Editing a Minibinder Against a Cytosolic Protein from Aneurinibacillus

The target was a cytosolic protein from Aneurinibacillus, or possibly one domain of it.

Target sequence: MSQHGDWTFLYDHKEETTTRYVSFIGEEGRYDIAIIKTKNFYGKSLVLNILTHRMAILGQKDLDEPGYLEEAFNMTEEEANELREFLRLSI

Starting binder: NDSVFNPNLSPEEIKEKFEKAQKLFKELEEKLEKVSAKKRQKYLDDIIFLFPTFPYIKEQYEKFKKGEVDPKYMALLLFVFLVKAVELLKKLQ

All structures and outcomes here were computed, so every verdict on binding reflects a predicted score rather than an experiment.

The first candidate carried F18→Y in binder helix 1, where F18 made no lasting target contact. By the score it was level with the starting binder, which remained the working design. The tyrosine also stayed clear of the target.

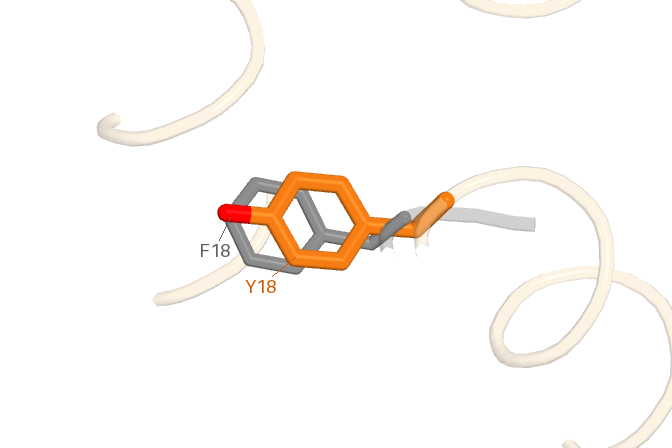
F18→Y, with the old side chain gray and the new one orange; target residues, blue in the close-ups, are too distant to appear here. These views use one predicted model apiece and draw its polar contacts as dashes; the discussion ignores those that don't recur across predictions.

Candidate 2 made the edit Y73→L in helix 3. Y73 lay against target M1 and T8 and hydrogen-bonded to the backbone of F9. The score was essentially unchanged, and the edit was not kept. Leucine only grazed target T8, suggesting that the tyrosine's hydrogen bond was dispensable.

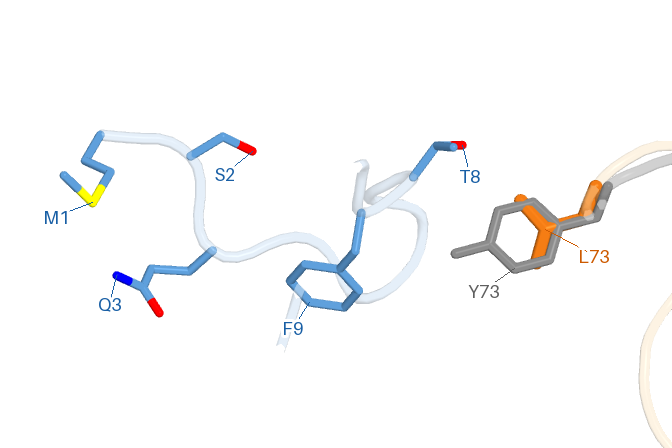
Y73→L beside target M1, T8 and F9.

Candidate 3 combined Y56→F, D70→I and Y73→N. In helix 2, Y56 rested on target loop residues L10, Y11 and D12; D70, in a binder loop, brushed target M1, and Y73 made the contacts just described. This candidate was inferior by the score. F56 shifted to target Y11 and H13, I70 lost touch, and N73 kept only the backbone hydrogen bond. Binder F49 and P52 also left target Y11. A disturbed fit along this loop may have been responsible, though no edit could be singled out.

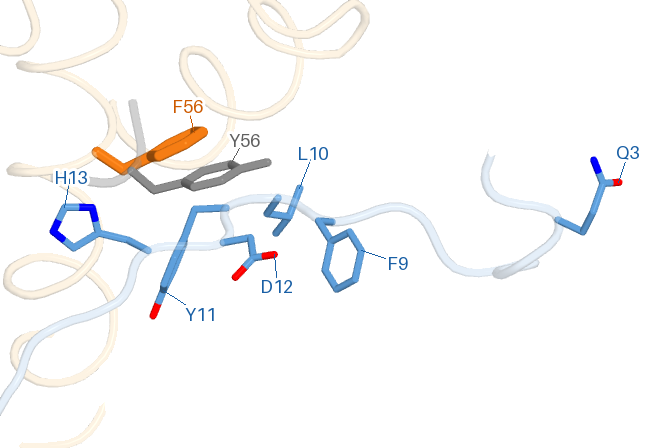
Y56→F beside target L10, Y11, D12 and H13.

Candidate 4 introduced L44→I and T53→S in helix 2, with L77→M in helix 3. L44 sat on target strand residues M55 and I57, T53 skimmed target L10 and Y11, and L77 leaned on L10. Superior by the score, it became the working design. I44 added target A56 to its contacts and S53 settled against Y11, while M77 met F9 and L10 only lightly. Binder P52 and L76 gained contacts too. A closer fit to both strand and loop was a plausible cause, but the credit belonged to the set.

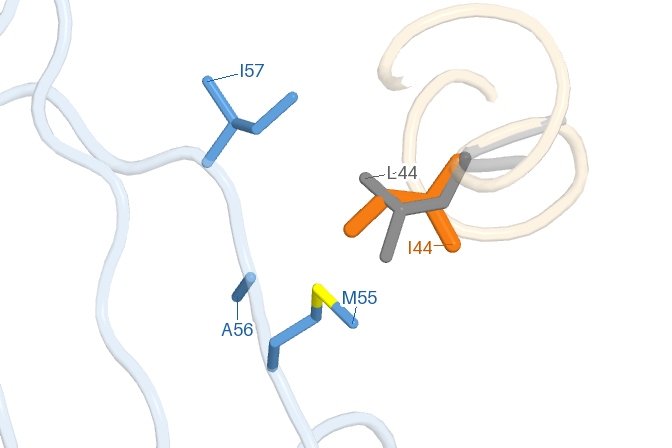
L44→I against target M55, A56 and I57.

Candidate 5 tested Y56→D alone, replacing a ring that now spanned target L10 through H13. The score judged it inferior. Aspartate hydrogen-bonded to the backbone of target D12 but no longer reached L10. The new bond probably could not repay the lost aromatic surface, and a negative charge beside D12 may have added a penalty.

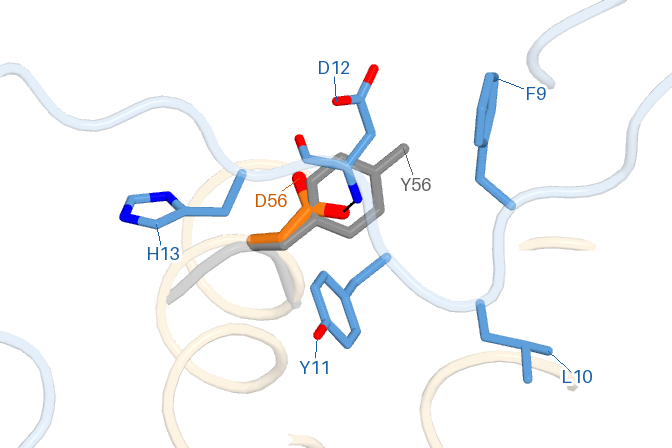
Y56→D beside target residues F9 through H13.

Candidate 6 joined L32→D and E33→L in helix 1 with Y56→F. L32 contacted target Y42, E33 lightly touched Y42 and K44, and Y56 covered the L10 to H13 loop. The result was far inferior by the score, and no reliable bound arrangement was predicted. Placing a charge where leucine had met an aromatic ring might have hurt, but there were no trustworthy contacts to check.

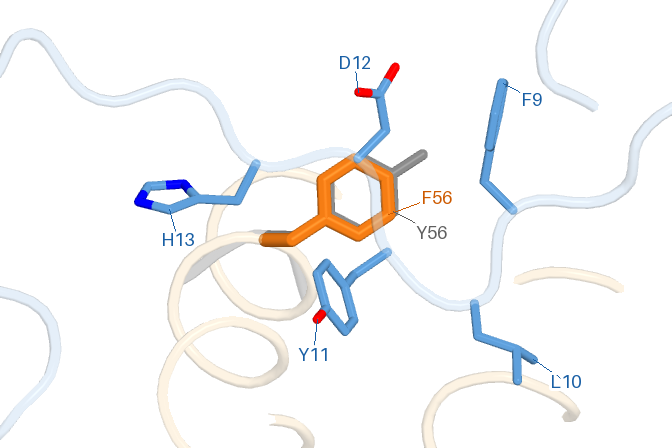
Y56→F near target F9 through H13, with the candidate overlaid on the working design's pose.

In candidate 7 the edits were F51→Y and Y73→K. F51, in helix 2, nestled against target N40, F41 and Y42, while Y73 still bonded to the target F9 backbone. This pair proved inferior by the score. Y51 kept the same partners, but K73 merely brushed target W7 and T8. Since leucine had been tolerated at 73, the lysine's charge or the added hydroxyl at 51 seemed likelier causes than the missing bond.

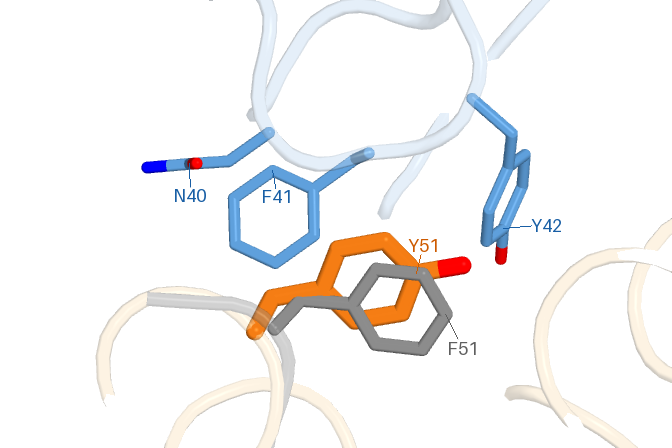
F51→Y against target N40, F41 and Y42.

Candidate 8 carried only S53→W, at a serine that touched target Y11. By the score it was far inferior. Tryptophan contacted target L10 and Y11 and hydrogen-bonded to the L10 backbone, while binder P52 lost target H13. The added contacts did not explain the decline. Perhaps a site that had accommodated threonine and serine could take so large a ring only with strain.

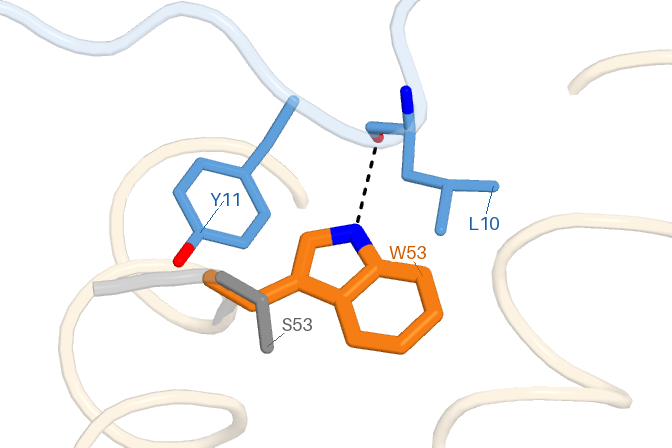
S53→W beside target L10 and Y11.

Candidate 9 brought together I44→L, F51→H and Y56→E. The old residues covered, respectively, target M55 to I57, N40 to Y42, and L10 to H13. It was inferior to the working design by the score. L44 gave up target A56, H51 kept its neighbors, and E56 retained only Y11. The glutamate echoed the earlier aspartate, again suggesting that an acid suited position 56 poorly, although the other edits may have contributed.

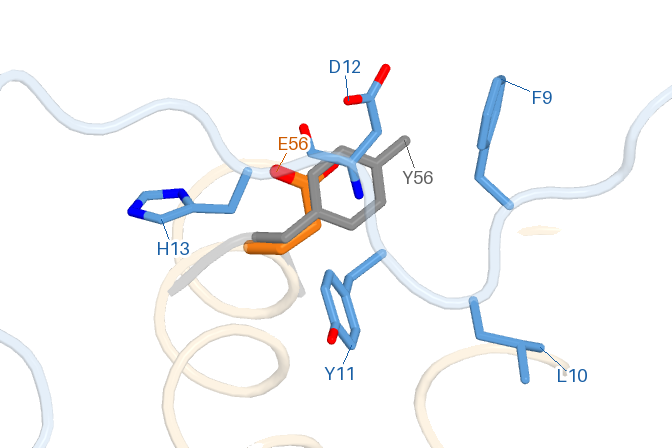
Y56→E beside target residues F9 through H13.

Candidate 10 paired K38→I with P52→L, both in helix 2. K38 lay against target G67 and Y68 and made a backbone hydrogen bond to E65; P52 touched target Y11, H13 and F41. The score ranked this candidate superior, and both edits entered the working design. I38 preserved the bond and the Y68 contact, while L52 met target Y11, N40 and F41. Binder I47 and R40 lost some packing. Nonpolar side chains probably suited these aromatic neighbors, and removing proline may have relaxed the helix, but neither edit was tested alone.

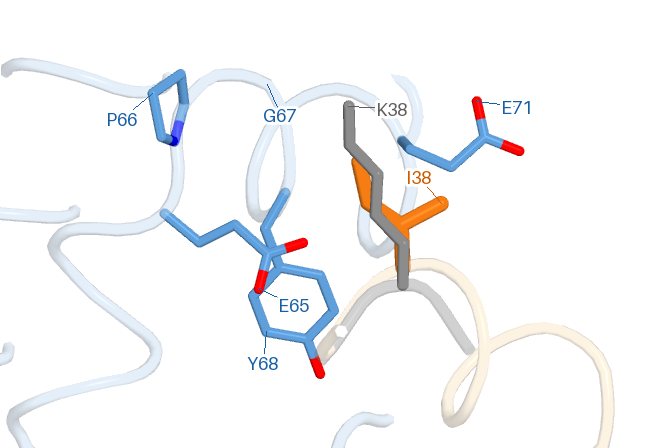
K38→I near target E65, G67 and Y68.

Candidate 11 made the edit S3→F in the binder's N-terminal loop, where serine had no persistent target partner. The score was comparable, and the working design stood. Phenylalanine found no partner either.

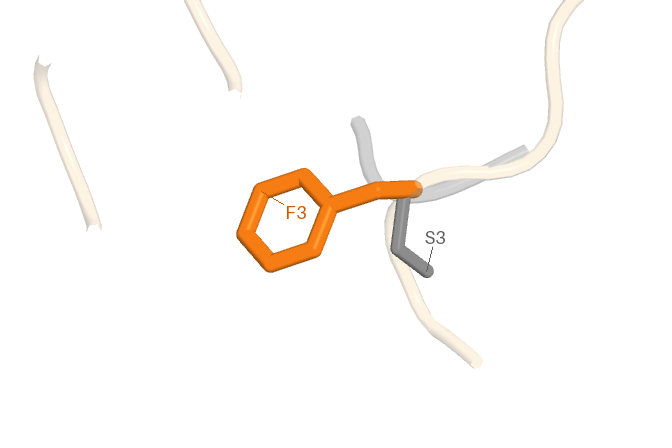
S3→F, with no target residue near enough to draw.

Candidate 12 combined A37→M in helix 2 with L76→I in helix 3. A37 fitted against target D62 and Y68 and made a backbone hydrogen bond to E65, whereas L76 grazed target T8. The combination was inferior by the score. I76 sat more firmly on T8, and M37 touched target E65, G67 and Y68, but binder positions 37 and 38 both lost their bonds to E65. The longer methionine may have pushed the helix away from this loop.

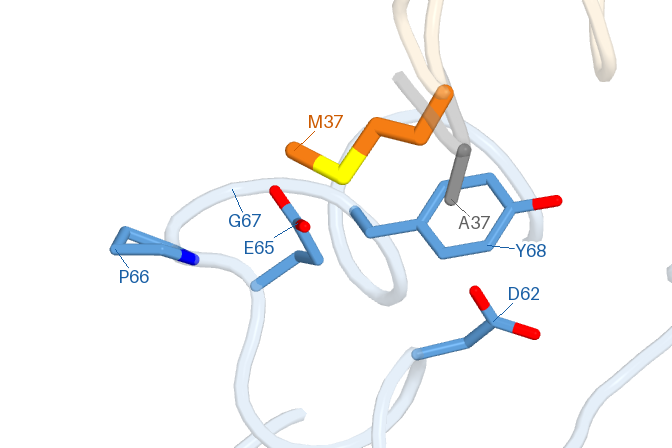
A37→M among target D62, E65, G67 and Y68.

Candidate 13 tested V86→I in helix 3, at a valine without regular target contact. The score did not meaningfully separate it from the working design, so valine stayed. Isoleucine likewise remained outside the interface.

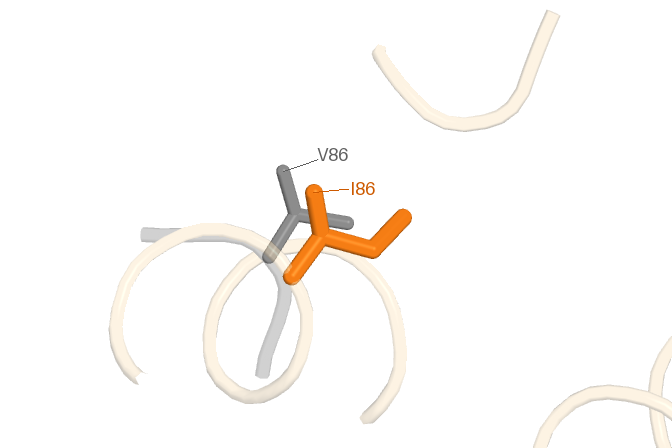
V86→I, with no target residue in range.

Candidate 14 rewrote a binder loop with G67→F, E68→I and V69→W. G67 had no stable target contact, and the other two just reached target M1. It emerged far inferior by the score, with no dependable model of the complex. Glycine permits turns that other residues resist, so replacing it and adding bulky nonpolar groups may have disrupted the binder's own fold.

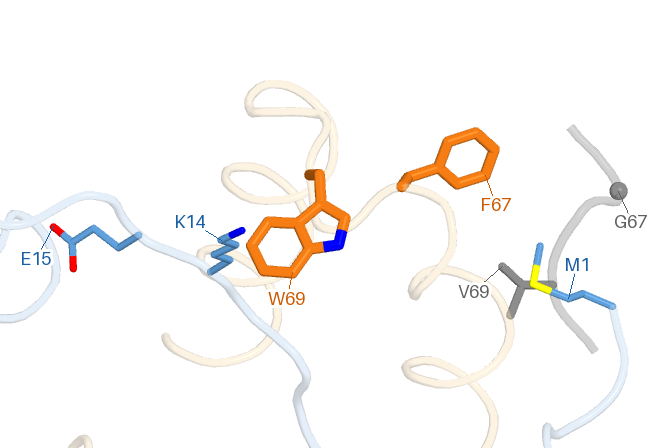
V69→W and G67→F near target M1, K14 and E15, with the candidate overlaid on the working design's pose.

Candidate 15 carried F79→Y in helix 3, where F79 had no sustained contact with the target. It was superior by the score and became the working design. Y79 stayed off the target too, but binder L52 gained a backbone hydrogen bond to target H13, and binder Y56 regained contact with H13. The effect was presumably indirect. Those same contacts had appeared in the inferior candidate 12, so they did not guarantee a gain.

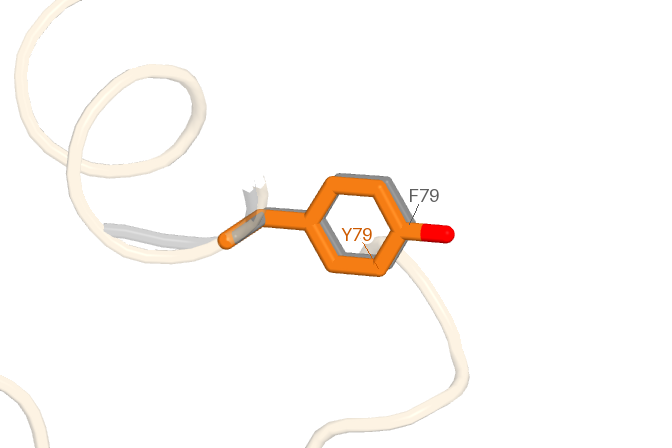
F79→Y, with no target residue close enough to show.

Candidate 16 made three edits in helix 2: F51→L, Y56→F and Q60→L. F51 lay on target F41 and Y42, Y56 spanned target L10 to H13, and Q60 had no consistent partner. The score placed it far inferior. L51 kept both neighbors and L60 found none, but F56 lost target H13 and binder V80 lost target L10. These modest shifts hardly explained so large a drop. Every candidate containing Y56→F had been inferior, though always with other edits present.

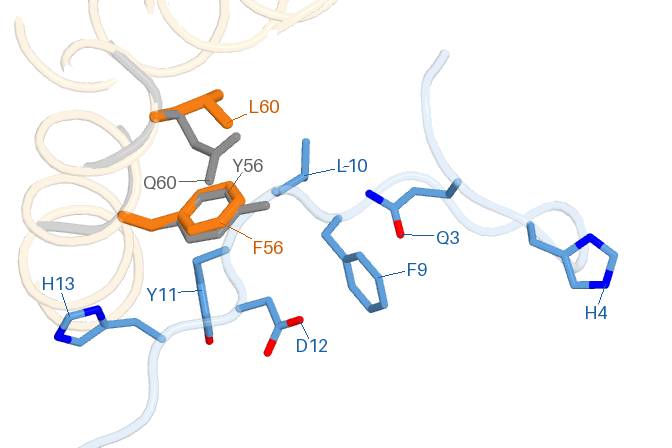
Y56→F and Q60→L near target Q3, H4 and F9 through H13.

Candidate 17 combined Q41→H and I48→L in helix 2 with Y73→K. Q41 hydrogen-bonded to target Y68 and the M55 backbone while touching A56 and A72. I48 contacted target F41 and M55, and Y73 held target T8 and F9. By the score, the candidate was inferior. H41 kept its packing but made neither hydrogen bond, L48 traded target M55 for I57, and K73 again made only glancing contact. Losing glutamine's paired bonds was a plausible, but unisolated, cause.

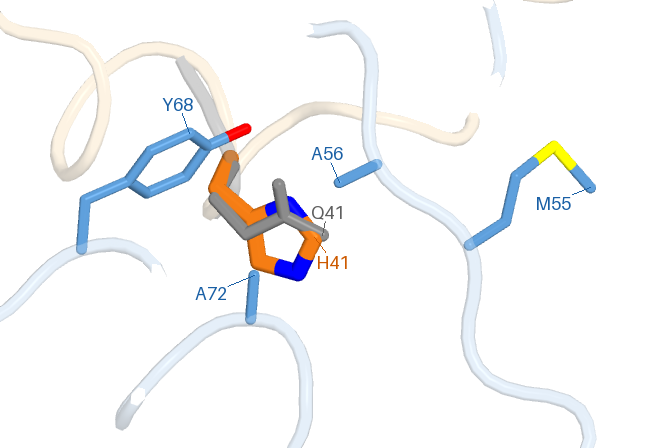
Q41→H among target M55, A56, Y68 and A72.

The best design overall was candidate 15, carrying K38→I, L44→I, P52→L, T53→S, L77→M and F79→Y. It was far superior to the starting binder by the score, and its interface was predicted with confidence.

Final binder: NDSVFNPNLSPEEIKEKFEKAQKLFKELEEKLEKVSAIKRQKYIDDIIFLFLSFPYIKEQYEKFKKGEVDPKYMALMLYVFLVKAVELLKKLQ

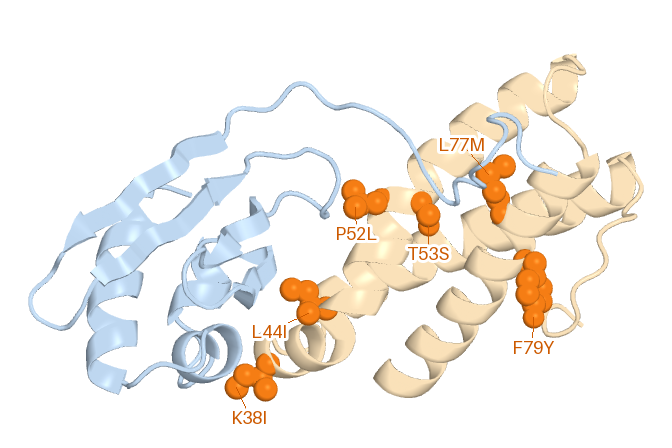
The final complex, with the target pale blue, the binder pale orange and the side chains that differ from the start as orange spheres.

The predictions favored a binder whose helix 2 carried most of the interface. Toward its start, they favored a small A37 and nonpolar I38 making backbone bonds to target E65, with R40 forming a salt bridge to target D62 and Q41 bonding to target M55 and Y68. Further along, nonpolar I44, I48, F51 and L52 covered the target's M55 to I57 strand and N40 to Y42 loop, aided by binder L32. The target's L10 to H13 loop was best met by binder F49, a small residue at 53 and tyrosine at 56, supported by binder V80. Tyrosine was also preferred at binder position 79, outside the interface.

The clearest things to avoid, by prediction, were tryptophan at binder position 53 and aspartate at 56. Combined edits also cautioned against bulk at 37, a charge at 32, replacing F51 or Q41, lysine at 73, and large nonpolar residues in the binder's 67 to 69 loop.